Student: The target is an HPr domain-containing protein from Clostridia: MIIKNVMLHSAEDLRQFMYQAMQSSEDIGVHTADGKIADAKSILGLMALDYTKPVKVVTEDSTFIKHISQWIVNDPE

The starting nanobody, numbered sequentially along its chain, is: QVQLQESGGGLVQPGGSLRLSCAASGFTVSNHRMYWVRQAPEKGLEWVSVIGRRSGTTYYADSVKGRFTVSRDNAKNTLYLQMNSLKPEDAAQYYCAKNLPSDPDLDGGVRGQGTQVTVSS

Computed backbone of the complex, before any changes:
Amino acid sequence: MIIKNVMLHSAEDLRQFMYQAMQSSEDIGVHTADGKIADAKSILGLMALDYTKPVKVVTEDSTFIKHISQWIVNDPE
Amino acid sequence: QVQLQESGGGLVQPGGSLRLSCAASGFTVSNHRMYWVRQAPEKGLEWVSVIGRRSGTTYYADSVKGRFTVSRDNAKNTLYLQMNSLKPEDAAQYYCAKNLPSDPDLDGGVRGQGTQVTVSS
Repeated sequence: MIIKNVMLHSAEDLRQFMYQAMQSSEDIGVHTADGKIADAKSILGLMALDYTKPVKVVTEDSTFIKHISQWIVNDPE
Repeated sequence: QVQLQESGGGLVQPGGSLRLSCAASGFTVSNHRMYWVRQAPEKGLEWVSVIGRRSGTTYYADSVKGRFTVSRDNAKNTLYLQMNSLKPEDAAQYYCAKNLPSDPDLDGGVRGQGTQVTVSS
């Protein structure tokens, strides 16, 4: 299980992030600091989250993690 | 059929402990990422803990870290949540969930009826 802090700064970032998630065959969870959770493959779920702070990305897919590296912020694990 | 049944909730004083159980049927819990989530009145669903499918790596919400422990018993196909040092803010209906619990609009996920935890001074 891989956990990374991710900062998405714009609607464009979110769209690209979701595109990468849709390419994965694994479940990809997005956890917010306020305790909410969404499926990275669900537009309705993602749009309900607060992106003003980093979110935690939780998955087993190391290839997906490599493809989102541009948004990973400095607080690994 | 895939089913989850939570149990072990109850009334406890602040600082008390409870152990929740989640009995699974129709699938093997160790093959999936499993969650504990909770919902208090007038609040959305809040994630509590997650246990990974292979190594059993665990991860906790900051609000429960150091107080709660998620575990599983593969022989009984059962997930547990040990809750220590309970606070009034921990009062909620607790659910276990298979894989990622979806938002309530699209993918209701597989979860049971829940078990109520009440913390009363």

Every structure and effect here is predicted, and none is measured.

Does P104G reduce binding to the target?

Tutor: No, predicted binding holds. Neither proline nor glycine at this position in the binder's CDR3 keeps a steady target contact. Binder Asn99 gains a hydrogen bond to target Asp27 without evident benefit, so the starting design remains the reference.

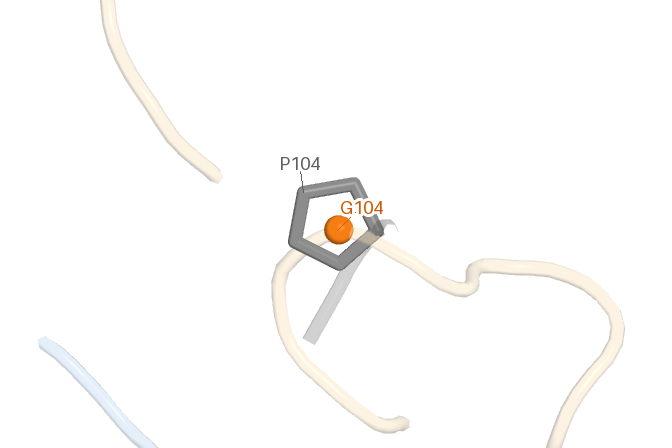
P104G, with no target residue near enough to draw; close-ups show old side chains gray, new ones orange and target residues blue. These views use one predicted model apiece and draw its polar contacts as dashes; a bond that most other predictions lack is treated as absent in the text.

Student: True or false: the R33L candidate would outperform the reference in binding the target.

Tutor: False, the two are predicted to tie. In CDR1, Arg33 lies against target Met1 and Asp27, hydrogen-bonds to the Asp27 backbone and forms a salt bridge with Glu60. Leucine keeps only the Asp27 packing. Binder Tyr59 gains contact with target Val58, which may compensate. The edit is dropped.

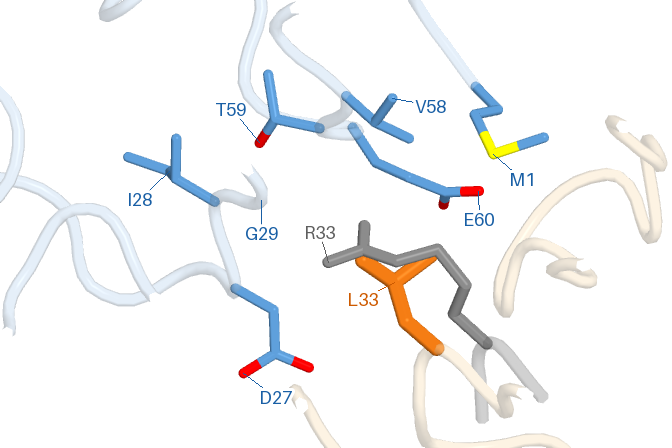
R33L beside target Met1, Asp27, Val58 and Glu60.

Student: Is the interaction likely to be reinforced by Y59N with D103N?

Tutor: Yes, it is predicted to be reinforced. In CDR2, Asn59 keeps tyrosine's contact with target Ile3 and replaces packing against Lys56 with a hydrogen bond. In CDR3, Asn103 hydrogen-bonds to target Ser42, whereas aspartate has no steady partner. Either edit could be responsible, and both enter the new reference.

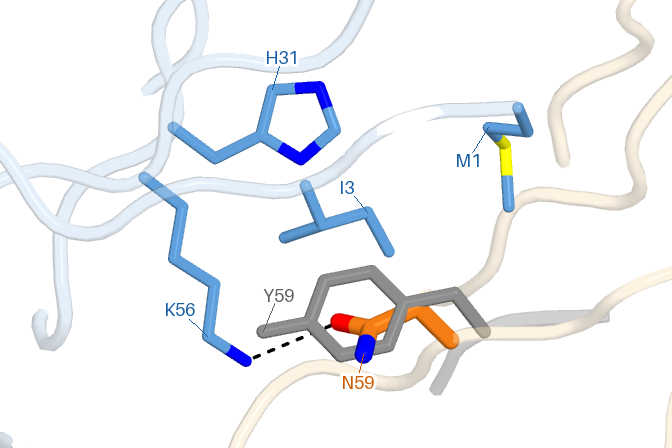
Y59N beside target Ile3, His31 and Lys56.

Student: Do Y35G and L106N reduce binding?

Tutor: Yes, predicted binding falls sharply. In the reference, CDR1's Tyr35 hydrogen-bonds to target His31 and rests against His31 and Ile37, while CDR3's Leu106 touches target Asp39. The candidate cannot be placed reliably, so its contacts are unknown. Removing the ring plausibly leaves a gap, but L106N may also matter. Neither edit is kept.

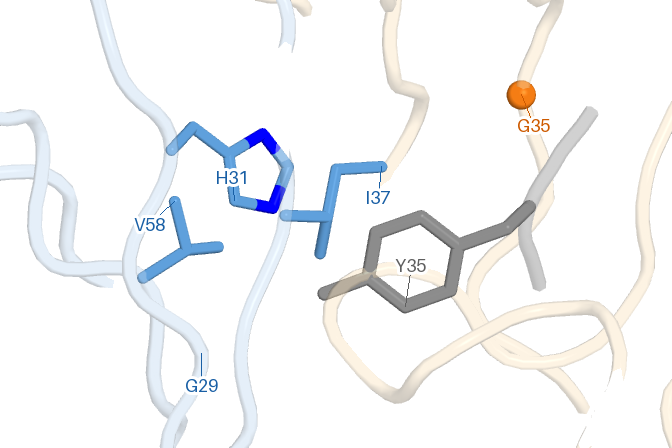
Y35G beside target His31 and Ile37.

Student: True or false: R33L with N103S would outperform the reference.

Tutor: False, it is expected to underperform, so the reference stays. Binder Leu33 still touches target Asp27 but loses arginine's hydrogen bond there, its Glu60 salt bridge and its Met1 and Val58 packing. Binder Ser103 gives up the bond to target Ser42 and only grazes Leu44 and Gly45. A new backbone hydrogen bond between binder Arg53 and target Glu60 apparently cannot make up the difference.

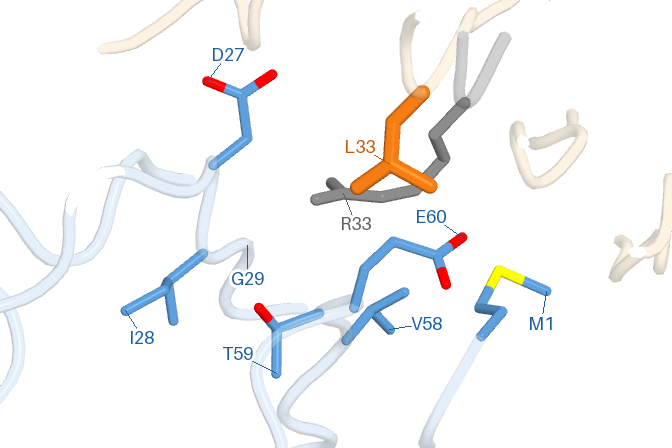
R33L with target Met1, Asp27, Val58 and Glu60.

Student: Are T58L and N59W likely to reinforce the interaction?

Tutor: No, they are predicted to undermine it severely, and both are dropped. In the reference's CDR2, Thr58 just brushes target Met1, while Asn59 meets target Ile3 and hydrogen-bonds to Lys56. The candidate has no dependable placement. Two larger, more hydrophobic side chains may crowd this patch, though their effects cannot be separated.

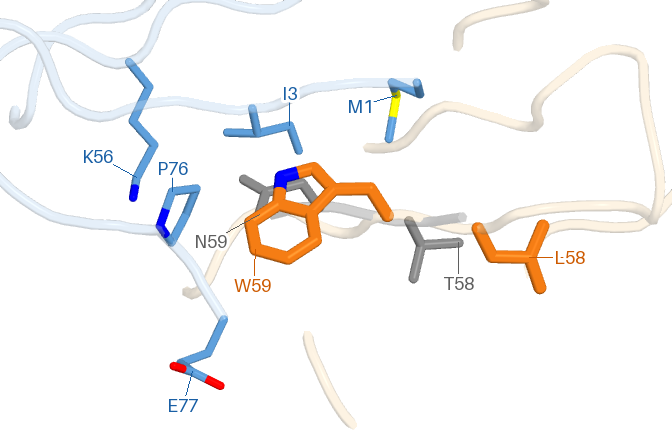
T58L and N59W near target Met1, Ile3 and Lys56.

Student: Does R33L alone reduce this reference's binding?

Tutor: Yes, it reduces predicted binding and is not kept. Leu33 packs against target Asp27 and makes a backbone hydrogen bond there, but arginine's Met1, Val58 and Glu60 contacts go. Binder Arg53 gains a backbone bond to target Glu60, while binder Tyr35 loses its bond to target His31. The same edit is neutral in the starting design, so its cost seems to depend on the surrounding sequence.

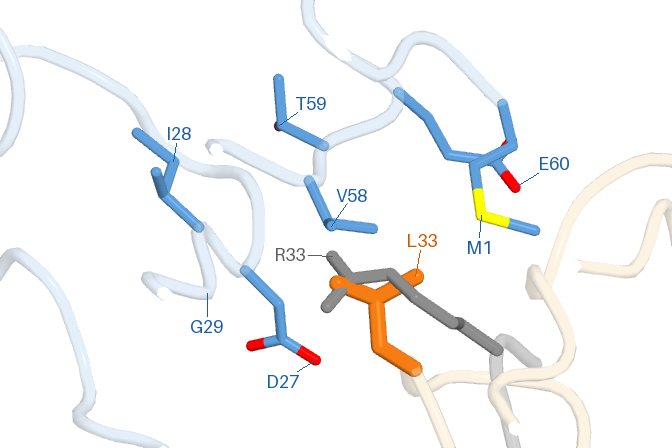
R33L near target Met1, Asp27, Val58 and Glu60.

Student: True or false: V50A with L100H would outperform the reference.

Tutor: False, it is predicted to fall far behind, and the reference stands. Binder Val50 rests on target Met1, and binder Leu100 lies across target Gly29, Ile37 and Asp39. The candidate's contacts are uncertain. Alanine may be too short to reach Met1, or histidine's rigid, polar ring may fit poorly in leucine's place.

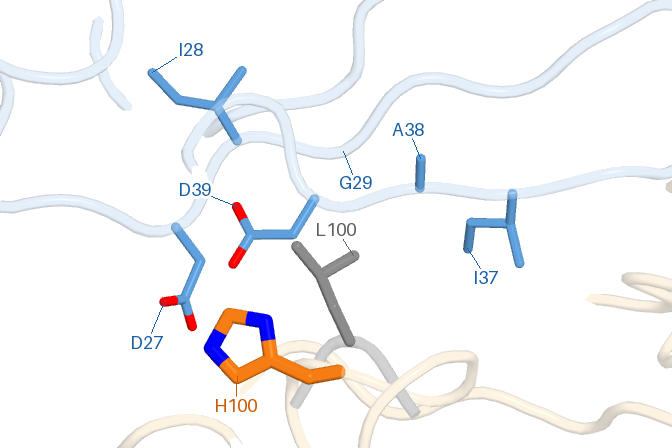
L100H beside target Gly29, Ile37 and Asp39.

Student: Is the interaction likely to be reinforced by R33L with D105Q?

Tutor: No, it is expected to weaken, so neither edit stays. Binder Leu33 contacts target Asp27 and Val58 but lacks the Met1 packing and Glu60 salt bridge. Binder position 105 has no steady partner either way. Binder His32 gains a hydrogen bond to target Asp27, yet binder Glu46 loses target Gly35, and binder Leu100 loses target Gly29 and Asp39, suggesting a wider loosening.

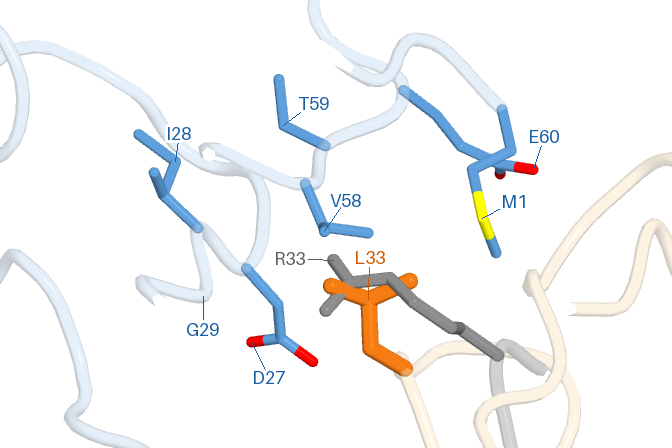
R33L among target Met1, Asp27, Val58 and Glu60.

Student: Do G52E and N103H reduce binding?

Tutor: Yes, predicted binding drops greatly, and both are discarded. In the reference, CDR2's Gly52 skims target Met1, and binder Asn103 hydrogen-bonds to target Ser42. No trustworthy complex emerges for the candidate. Glutamate may add bulk and charge where there is little room, or histidine may disrupt the Ser42 bond.

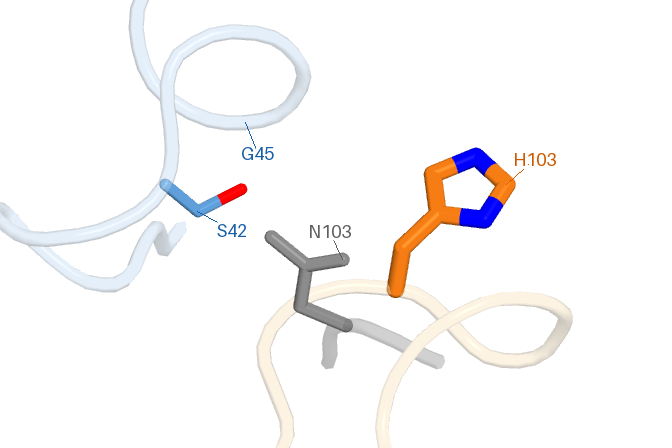
N103H, with the candidate overlaid on the reference's pose, near target Ser42 and Gly45.

Student: True or false: R33P with P101I would outperform the reference.

Tutor: False, it is predicted to underperform by a wide margin, leaving the reference unchanged. Binder Arg33 engages target Met1, Asp27, Val58 and Glu60, while binder Pro101 lightly touches target Ile37. Where the candidate sits is unclear. Proline restricts the backbone, so adding one to CDR1 or removing one from CDR3 could reshape a loop.

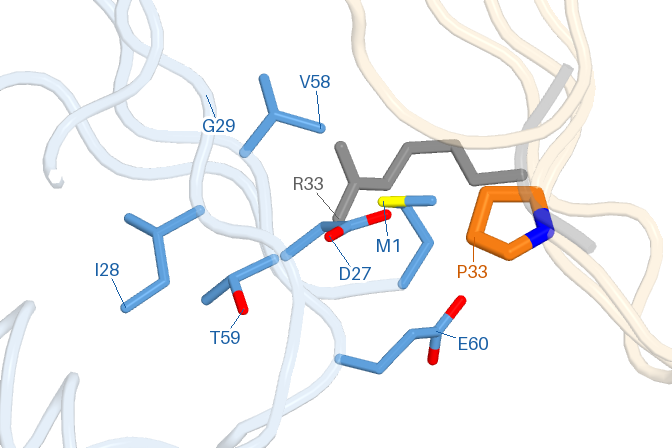
R33P beside target Met1, Asp27, Val58 and Glu60.

Student: Is L100A likely to reinforce the interaction?

Tutor: Yes, the predicted interaction is stronger, and this candidate becomes the reference. Ala100 keeps contact with target Ile37, gives up Gly29 and Asp39, and makes a backbone hydrogen bond to Asp27. That aspartate also gains a salt bridge with binder Arg33 and packing from binder Asn99, while binder Ser102 hydrogen-bonds to the backbone of target Asp39. The smaller side chain probably lets CDR3 settle where these polar contacts can form.

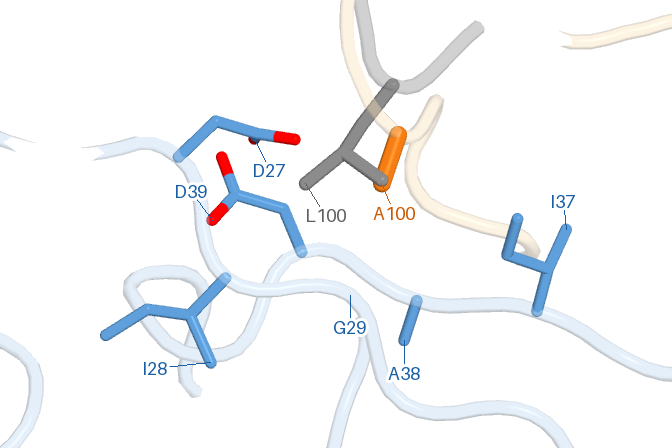
L100A beside target Asp27, Gly29, Ile37 and Asp39.

Student: Does Y35H reduce binding?

Tutor: Yes, the predicted loss is large, so tyrosine stays. Binder Tyr35 packs against target His31 and Ile37 and hydrogen-bonds to His31, whereas the histidine candidate cannot be positioned with confidence. Histidine is shorter and more polar, and probably cannot do both jobs. This lone edit suggests that an aromatic ring is not enough here.

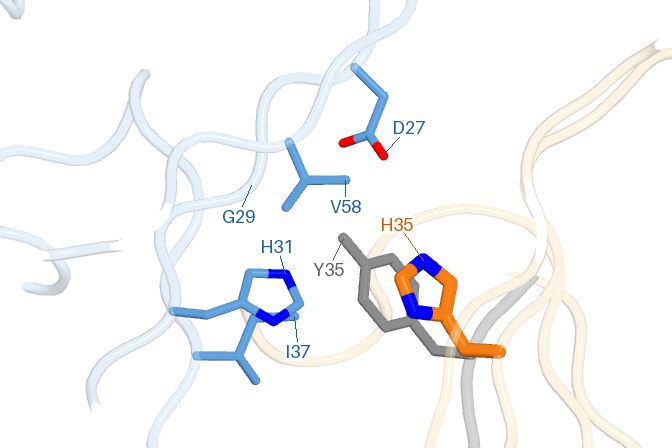
Y35H beside target His31, Ile37 and Val58.

Student: True or false: N103Y would outperform the reference.

Tutor: False, a tie is predicted, and asparagine stays. In this reference, binder Asn103 no longer has a steady target contact. Tyrosine reaches target Ala48, but that added packing brings no evident gain.

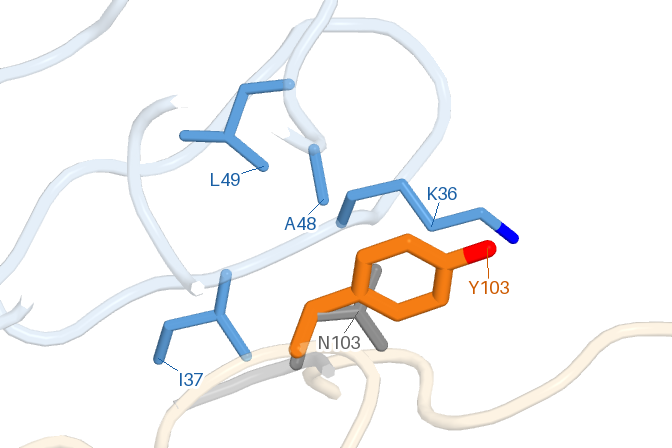
N103Y near target Ile37, Ala48 and Leu49.

Student: Is this reference's interaction likely to be reinforced by R33L with N103S?

Tutor: No, it is expected to stay about the same, and the pair is not adopted. Binder Leu33 keeps contact with target Asp27 and Val58 but loses Met1 and the salt bridges to Asp27 and Glu60. Binder position 103 remains unengaged. Binder Ala100 loses its backbone bond to target Asp27, but binder His32 and Asn99 gain hydrogen bonds to target Asp27 and Asp39, respectively. Those gains, and having no bond to target Ser42 to lose, may explain why the pair is now tolerated.

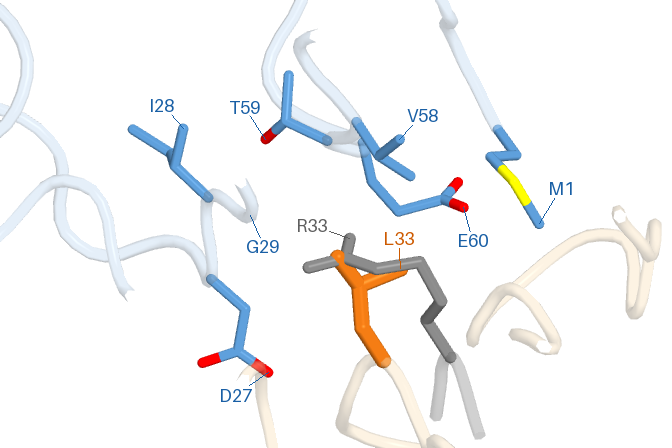
R33L next to target Met1, Asp27, Val58 and Glu60.

Student: Do N59Y and G108A reduce binding?

Tutor: No, they greatly increase predicted binding, and both are kept. Binder Asn59 here touches only target Ile3, without its earlier Lys56 bond. The restored tyrosine spreads over target Ile3, His31, Lys56 and Val58. Binder position 108 has no steady contact before or after. Binder Arg33 gains target Thr59 but loses Met1 and the Glu60 salt bridge, binder Arg53 gains a backbone bond to target Glu60, and binder Ala100 leaves target Ile37. The broad ring is a plausible cause, but Ala108 could also help by stiffening CDR3.

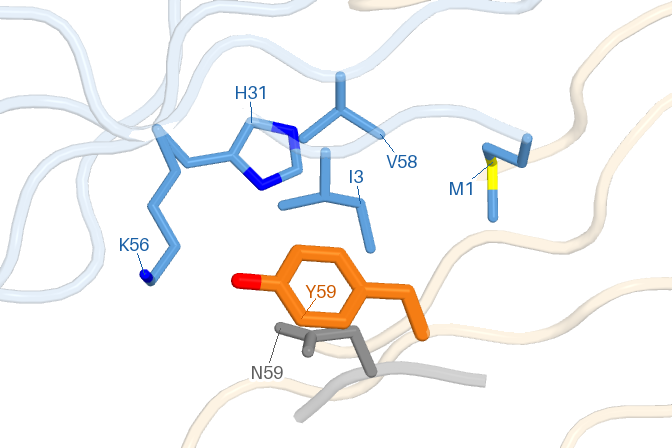
N59Y beside target Ile3, His31, Lys56 and Val58.

Student: Which design is best overall?

Tutor: That last candidate, which is predicted to bind far better than the start. It carries L100A, D103N and G108A, with position 59 back to tyrosine: QVQLQESGGGLVQPGGSLRLSCAASGFTVSNHRMYWVRQAPEKGLEWVSVIGRRSGTTYYADSVKGRFTVSRDNAKNTLYLQMNSLKPEDAAQYYCAKNAPSNPDLDAGVRGQGTQVTVSS

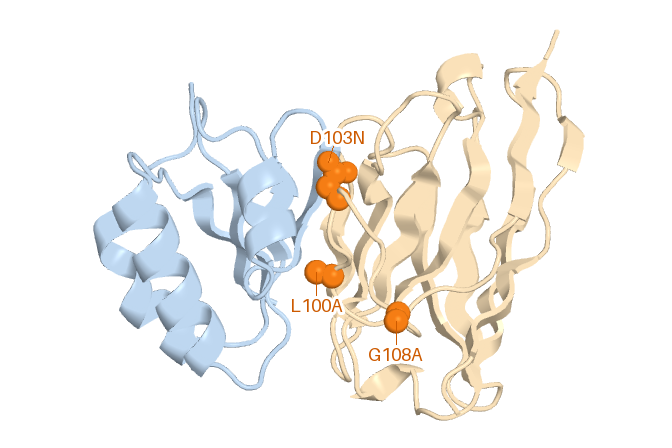
The final complex, with the target pale blue, the binder pale orange and side chains that differ from the start as orange spheres.

Student: What does this target want from a binder?

Tutor: The predictions favor aromatic packing around target His31. Binder Tyr35 supplies a ring and a hydrogen bond, framework Trp47 also covers target Gly35 and Ile37, and binder Tyr59, alongside Ala108, suits the patch of target Ile3, Lys56 and Val58. Binder Val50 and Thr57 cover target Met1.

They also favor positive charge facing the acidic residues, with binder Arg53 pairing with target Glu26 and binder Arg33 with target Asp27. Candidates with leucine at 33 at best tie. In CDR3, a small residue at 100 is preferred, apparently allowing hydrogen bonds to target Asp27 and Asp39.

The predictions argue against replacing binder Tyr35, even with histidine. More tentatively, since these edits come in pairs, they disfavor added bulk at binder positions 52 and 58, tryptophan at 59, histidine at 100 or 103, shrinking Val50, and adding proline at 33 or removing it at 101.